Researcher: The target is a bacterial phage tail protein, with this sequence: MKSGDIRECSINNRLFDVVTGSDVTFRTSGYQNETEATGNGGIHVTQRRKLGGFDGLPVLLDHDRGDLEFLQAAADSGDKVPCYLTLVDGTTYRGDLVIVDVLDANTGTGQVEITASGPKFEQI

The starting minibinder is: SEEEEEVESLIEQYKEEFGDDDVFFQYFEERFNEIRQMRNARERRRELRRLRRMIRRQMRRLRAQQ

Predicted starting complex, target first:
């Protein structure tokens, strides 16, 4: 789990401004070893893929561009779409992500929160 | 909590009906485990409600494709 100031986001090849000052977290993809105790004190280890992406990323919409409809169409598709995040220091993370949710958390403010996830999301 | 049990049940229902080999199921499982570790009860409850909505929306979409 990583956090930082996010300057902008690209979702399905469209640039969006990110609301600054939010406590935004994102994940890089990878593998995670999971352990569980068995009934005799043994350990079972499973290697699982760890998804990358972001949860509740607050983006600003431009209604003249039809941004809400654009994001909703990407979410309704269920397909992976190219996405990246650019931090204020210029660091960029990229991957093909499924848009899991587009949440209008601020009625009438032109903001939505985007949740996206996929098997690859890494620094470029 | 009742919301936590409801989300857990929905994730199991999703697995039984649609399988466990897609990005949505993996996301729901990973996110649920993260939410359960949140210390702030108000934040945890809010995130459980968001996750519940996401799961139900995806289940409706998949059922419409059948």
């Amino acid at each position: 789990m990583k956090s930082g100031d996010i300057r902008e986001c690209s979702i399905n090849n469209r640039l969006f401004d990110v609301v600054t000052g939010s406590d935004v977290t994102f994940r890089t993809s990878g593998y995670q070893n999971e352990t569980e105790a068995t009934g005799n004190g043994g350990i079972h280890v499973t290697q699982r893929r760890k998804l990358g992406g972001f949860d509740g990323l607050p983006v600003l919409l431009d209604h003249d561009r039809g941004d809400l409809e654009f994001l909703q169409a990407a979410a309704d598709s269920g397909d992976k779409v190219p996405c990246y995040l650019t931090l204020v220091d210029g660091t960029t993370y990229r991957g093909d992500l499924v848009i899991v949710d587009v949440l209008d958390a601020n009625t009438g403010t032109g903001q939505v929160e985007i949740t996206a996830s996929g098997p690859k999301f890494e620094q470029i | 909590s009742e919301e936590e049990e409801e989300v857990e049940s929905l994730i199991e229902q999703y697995k039984e009906e649609f399988g466990d080999d897609d990005v949505f199921f993996q996301y729901f499982e990973e996110r649920f485990n993260e939410i359960r570790q949140m210390r702030n009860a108000r934040e945890r409850r809010r995130e459980l409600r968001r996750l519940r909505r996401m799961i139900r929306r995806q289940m409706r979409r998949l059922r419409a494709q059948q």

Modeller: All the structures and outcomes here are computed predictions, plausible but unverified by measurement.

Researcher: How does the E34M candidate stack up against the starting design on binding?

Modeller: It is predicted to fall far behind. Glu34, on the binder's second helix, forms a salt bridge with target Arg27, though it also lies near the like-charged target Asp55. With methionine, the binder has no reliable placement on the target. Losing the charge pair probably costs more than easing the repulsion gains.

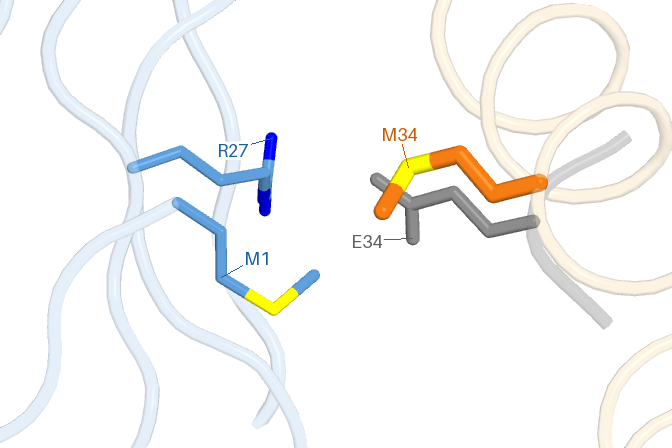
E34M beside target Met1 and Arg27, with the old side chain in gray, the new one in orange and target residues in blue. The close-ups each come from a single predicted structure, whose polar contacts are dashed; only those that persist from model to model count as bonds in the text.

Researcher: Tell me if F28I compromises binding.

Modeller: Yes, predicted binding is compromised. Phe28, on the binder's second helix, only grazes target Val100, yet isoleucine leaves the binding arrangement uncertain. So light a contact hardly explains the loss; a side chain branched near the backbone may suit this helix less well.

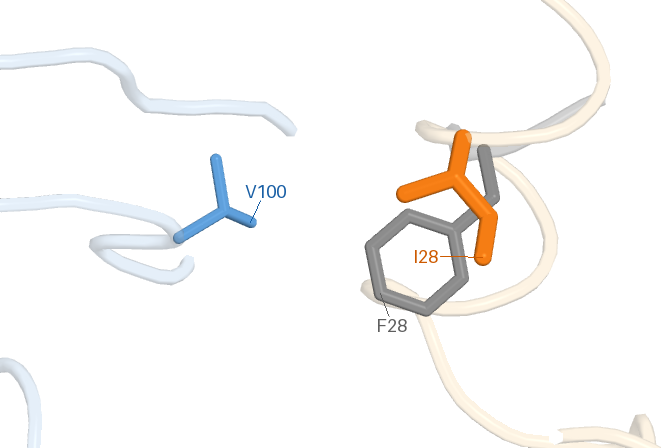
F28I with target Val100.

Researcher: Describe how the Y27A candidate binds compared with the running best.

Modeller: It is expected to bind far more weakly. Tyr27, on the binder's second helix, hydrogen-bonds to target Asp55 and lies against target Val100, Thr115 and Ser117, all on strands. Alanine yields no dependable complex, presumably because a methyl group cannot cover the surface that the ring and its hydroxyl span.

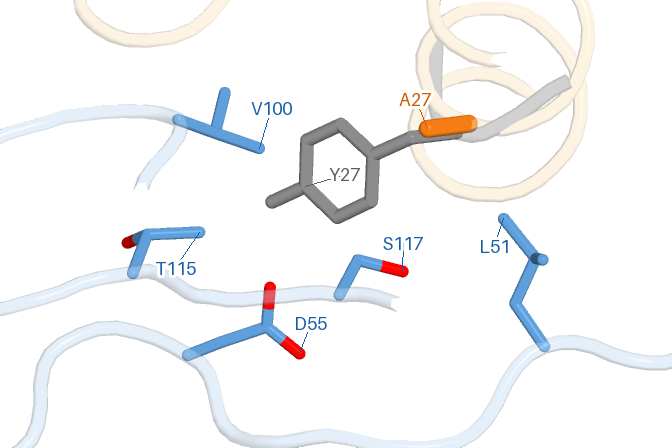
Y27A laid onto the earlier design's pose, with target Leu51, Asp55, Val100, Thr115 and Ser117.

Researcher: Does R57H undermine what the running best already does well?

Modeller: No, it keeps pace in the predictions. Arg57, on the binder's third helix, just brushes target Val100, and histidine makes no lasting contact. That light touch appears dispensable, but with nothing gained, arginine stays.

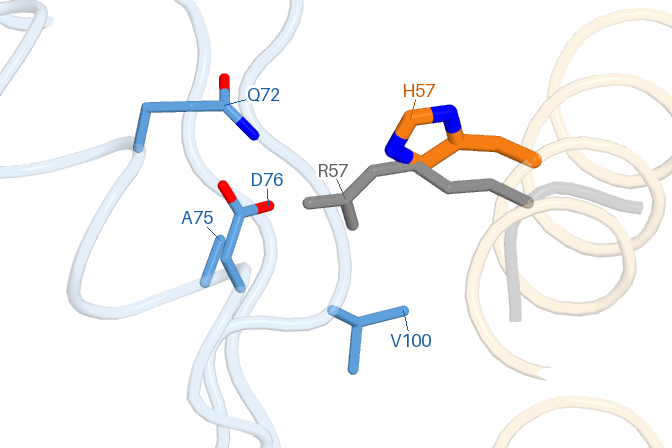
R57H with target Gln72, Ala75, Asp76 and Val100.

Researcher: How does Q26N stack up against the running best?

Modeller: Behind it in predicted binding. Gln26, on the binder's second helix, hydrogen-bonds to the backbone of target Arg49 and rests against target Leu51. With asparagine, the binder's placement becomes doubtful. The amide remains, but on a side chain one carbon shorter it may not reach that backbone.

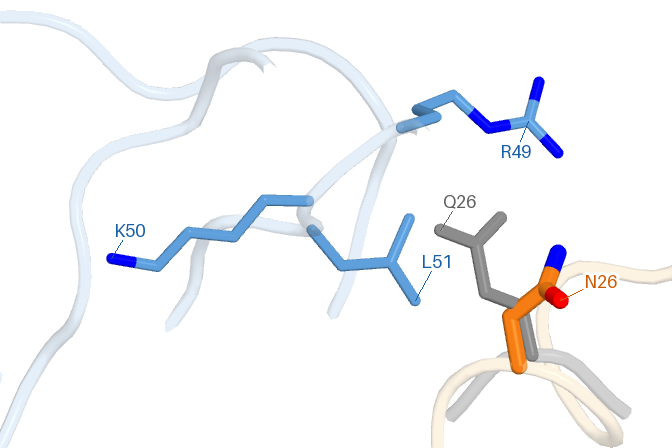
Q26N with target Arg49, Lys50 and Leu51.

Researcher: Tell me whether Y27K compromises binding.

Modeller: Yes, modelled binding suffers severely. No convincing complex emerges once lysine replaces the tyrosine that meets target Asp55, Val100, Thr115 and Ser117. Lysine could in principle pair with the aspartate, but it offers no flat face. Together with the alanine result, this suggests that the ring's packing matters.

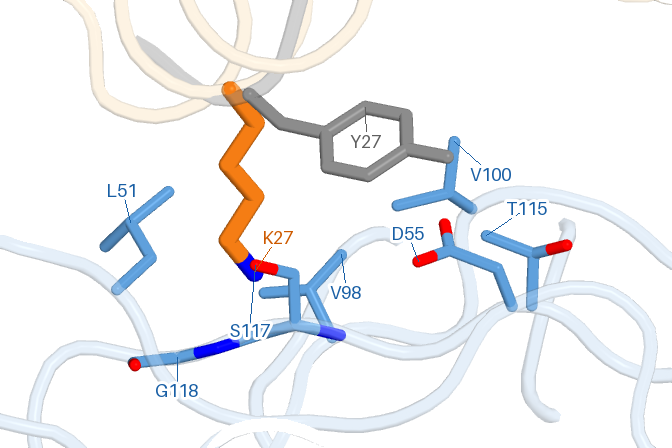
Y27K laid onto the earlier design's pose, with target residues including Asp55, Val100, Thr115 and Ser117.

Researcher: Describe how the I11L candidate binds relative to the running best.

Modeller: It is predicted to bind about as well. Position 11 is on the binder's first helix, and neither isoleucine nor leucine keeps in contact with the target. Exchanging similar hydrophobic residues there seems harmless. The starting design remains the running best.

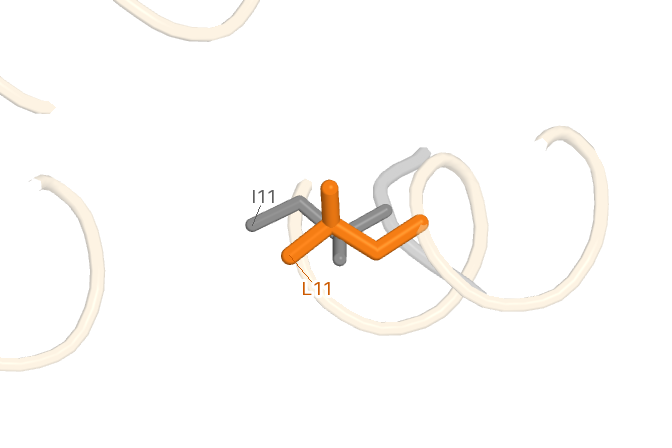
I11L, with no target residue close enough to be drawn.

Researcher: Does Q58R undermine the running best's hold on the target?

Modeller: No, it is predicted to build on it. Gln58, on the binder's third helix, has no stable target contact, while arginine just reaches target Gly78. Elsewhere, binder Arg61 gains a salt bridge with target Asp76, and binder Glu30 settles against target Lys50. The benefit may therefore be largely indirect. Q58R is carried forward in the running best.

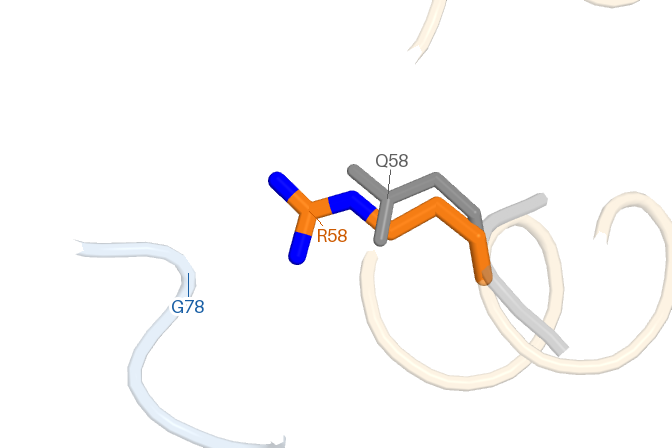
Q58R with target Gly78.

Researcher: Where does V23A stand against the running best on binding?

Modeller: Far behind it, by prediction. Val23, on the binder's second helix, nestles against target Val98 and Ser117; alanine keeps only the Val98 contact. Binder Gln26 and Glu30 also lose their packing against target Leu51 and Lys50, respectively. A new hydrogen bond from binder Arg57 to target Gln72 does not compensate. Valine's bulk probably helps seat the whole helix.

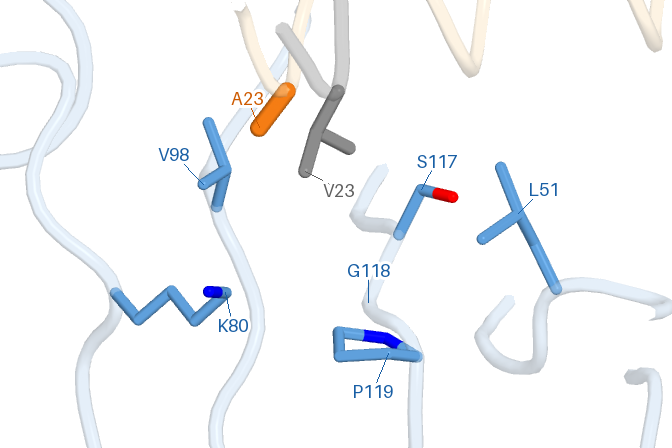
V23A with target residues including Leu51, Val98 and Ser117.

Researcher: Tell me if E34L compromises binding.

Modeller: Yes, the expected loss is large. Leucine cannot reproduce the salt bridge between binder Glu34 and target Arg27, and the binder finds no well-defined position. Leucine and methionine both suit helices, so their shared outcome points to the missing negative charge.

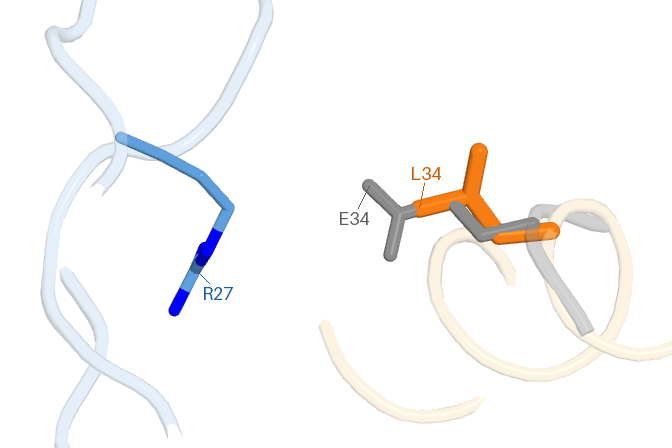
E34L with target Arg27.

Researcher: Describe how the M54R candidate binds compared with the running best.

Modeller: Its computed binding is much the same. Met54, on the binder's third helix, lies against target Asp101 and Thr115. Arginine keeps only the Asp101 contact, adding a salt bridge to it. Binder Tyr27 loses its hydrogen bond to target Asp55, and binder Arg50 its salt bridge to target Glu113, while a repulsion between binder Arg31 and target Arg27 disappears. These changes seem to cancel, and methionine stays.

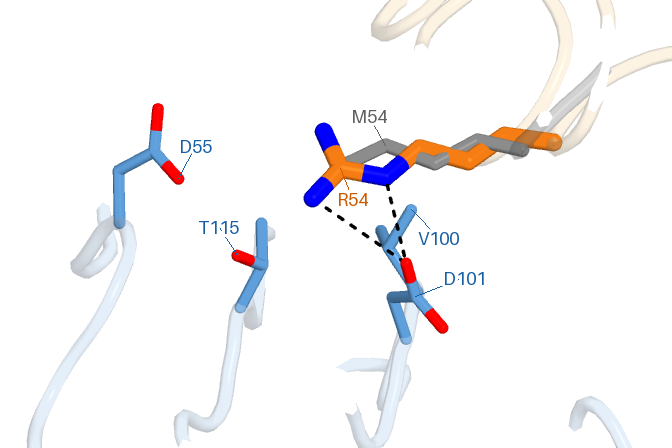
M54R with target Asp55, Val100, Asp101 and Thr115.

Researcher: Does Q13E undermine what the running best does well?

Modeller: No, predicted binding keeps pace. Neither glutamine nor glutamate steadily engages the target from this spot on the binder's first helix, which probably explains why the added charge matters little. Binder Met54 loses contact with target Thr115 at no evident cost. The substitution is not kept.

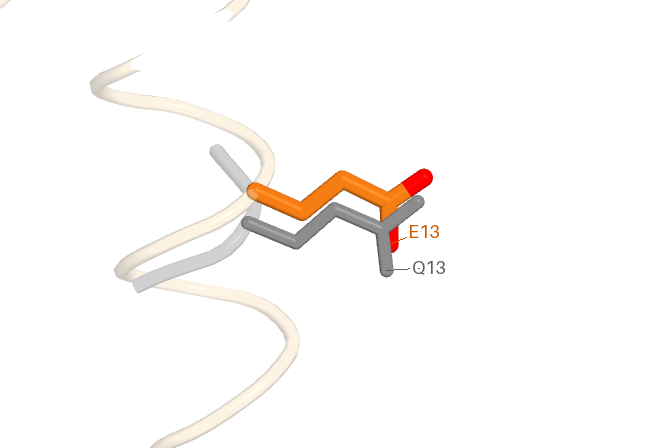
Q13E, with no target residue near enough to be shown.

Researcher: How does F28V stack up against the running best?

Modeller: Far behind it in modelled binding. Binder Phe28 has only a glancing contact with target Val100, but valine leaves the complex poorly defined. Like isoleucine, valine branches near the backbone, and it is smaller still. Both may weaken the helix or the binder's internal packing, though the target contacts cannot establish that.

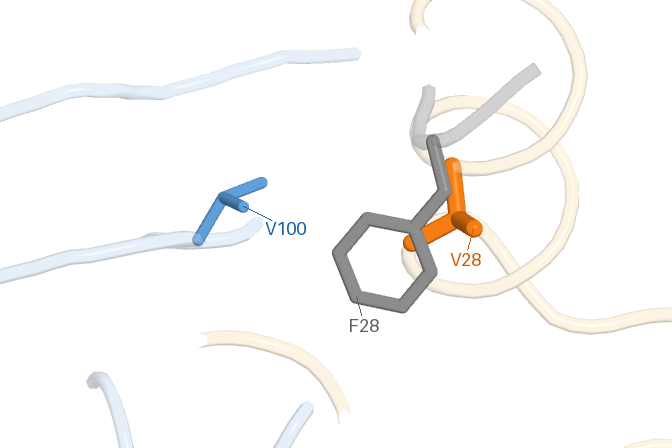
F28V with target Val100.

Researcher: Tell me whether M54W compromises binding.

Modeller: Yes, it is predicted to weaken it greatly. Binder Met54 fits against target Asp101 and Thr115, whereas tryptophan gives no trustworthy arrangement. Since arginine is tolerated here, the site probably accepts a long, flexible chain but lacks room for a broad, rigid ring system.

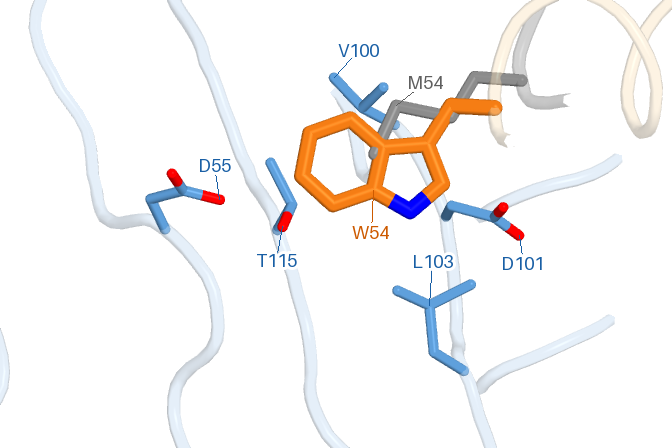
M54W with target Asp55, Val100, Asp101, Leu103 and Thr115.

Researcher: Describe how the E30Q candidate binds next to the running best.

Modeller: It is expected to bind more tightly. Glu30, on the binder's second helix, touches target loop residues Lys50 and Leu51 and hydrogen-bonds to the Leu51 backbone. Glutamine gives up Lys50 but keeps the packing and hydrogen bond at Leu51. No new contact explains the gain; a neutral amide may simply be easier to bury than a charged carboxylate. E30Q joins Q58R in the running best.

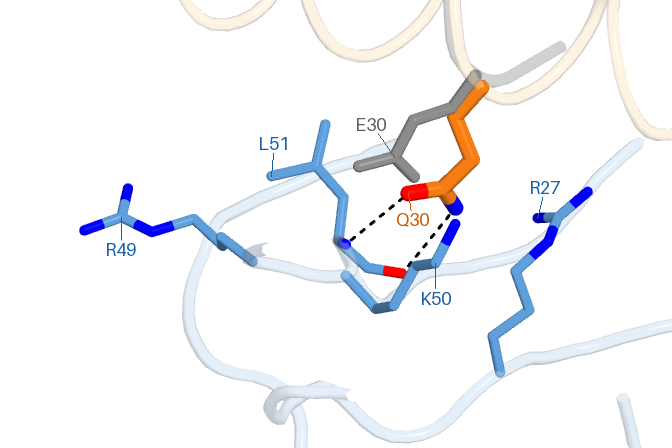
E30Q with target Arg27, Arg49, Lys50 and Leu51.

Researcher: Does Q65R undermine the running best's grip on the target?

Modeller: No, it stays level in the predictions. Gln65, near the end of the binder's third helix, has no persistent target contact, while arginine hydrogen-bonds to the backbone of target Asp76. A bond so near the chain's end may be too exposed or mobile to add much. Glutamine is retained.

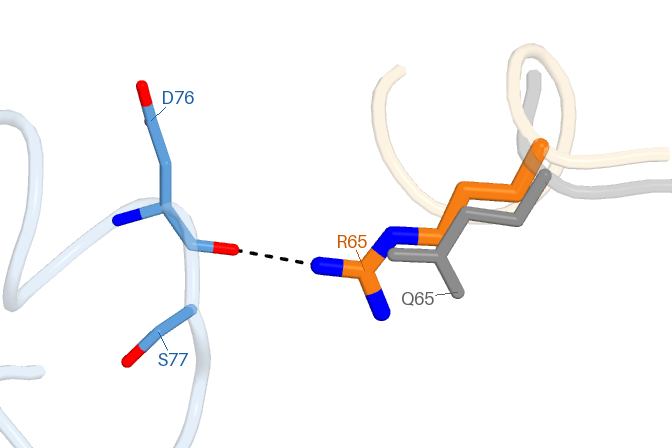
Q65R with target Asp76 and Ser77.

Researcher: How does Q30T measure up to the running best?

Modeller: Its predicted binding is far behind. Binder Gln30 lies against target Leu51 and hydrogen-bonds to its backbone; threonine loses that bond and only skims the leucine. Glutamate and glutamine both make the bond, so reach appears essential, and threonine is likely too short. Gln30 stays.

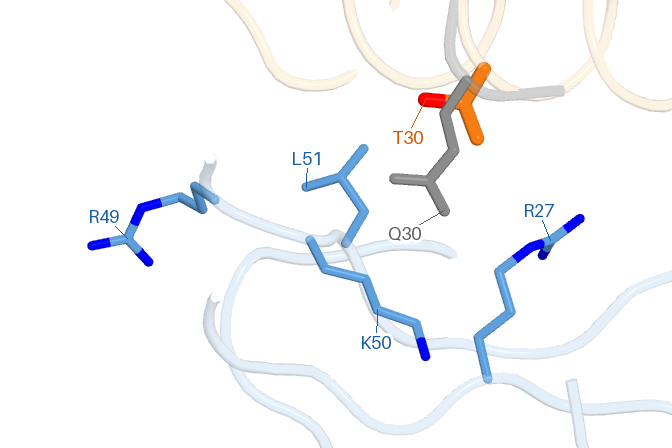
Q30T with target Arg27, Arg49, Lys50 and Leu51.

Researcher: Tell me if F24P compromises binding.

Modeller: It doesn't; it is predicted to strengthen it greatly. Phe24, near the start of the binder's second helix, contacts target Gly78, Val98 and Val100, and proline keeps only the valines. Binder Tyr27 now also presses against target Asp55, binder Phe28 sits firmly against target Val100, and binder Arg31 forms a salt bridge with target Asp55. The binder gives up the packing of its Gln26 and Glu34 against target Leu51 and Met1, respectively, and its Arg50 salt bridge to target Glu113.

Proline is often comfortable in a helix's first turn, and its compact ring may let this helix settle closer to the target's strands. F24P is carried forward.

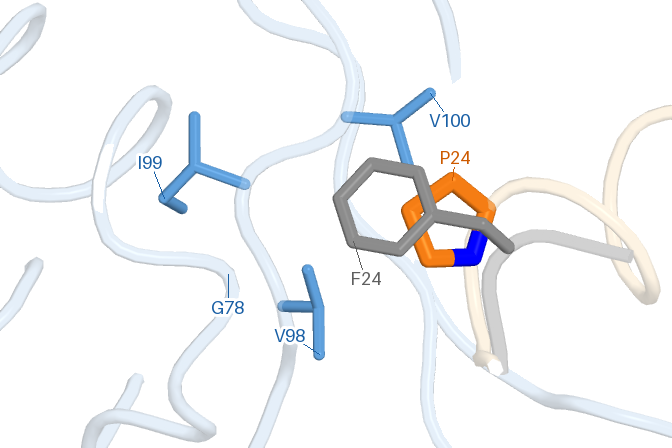
F24P with target Gly78, Val98, Ile99 and Val100.

Researcher: Which design is best overall?

Modeller: The one combining F24P, E30Q and Q58R. It is predicted to bind far better than the starting design, with a confidently modelled interface. Its sequence is: SEEEEEVESLIEQYKEEFGDDDVPFQYFEQRFNEIRQMRNARERRRELRRLRRMIRRRMRRLRAQQ

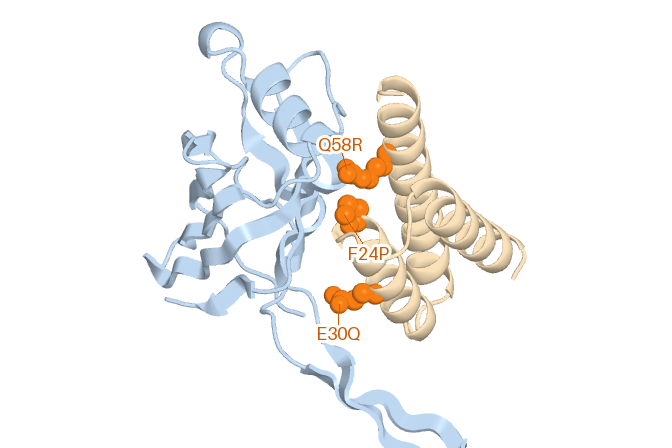
The whole final complex, with the target in pale blue, the binder in pale orange and the side chains that differ from the start as orange spheres.

Researcher: What does this target want from a binder?

Modeller: The predictions favor a second helix fitted closely against the target's strands. Binder Val23 and Pro24 supply compact nonpolar groups around target Val98 and Val100. Binder Tyr27 spreads an aromatic ring across target Asp55, Val100, Thr115 and Ser117, with binder Phe28 adding another at Val100. Long polar side chains are favored alongside them: a neutral Gln30 to reach the backbone of target Leu51, and an acidic Glu34 for target Arg27. Binder Arg31 also pairs with target Asp55.

On the binder's third helix, the predictions favor a flexible side chain at 54, beside target Asp101, and arginine at 58, which in the final complex hydrogen-bonds to the backbones of target Ala75 and Val100. Binder Arg57 and Arg61 pair with target Asp101 and Asp76, respectively, although histidine at 57 is tolerated in the starting design.

They argue against shortening binder residues 23, 26 or 30, removing the ring at 27, placing isoleucine or valine at 28, making 34 hydrophobic, or putting tryptophan at 54. An extra hydrogen bond or salt bridge does not by itself ensure tighter predicted binding; the seating of the whole helix appears to matter more.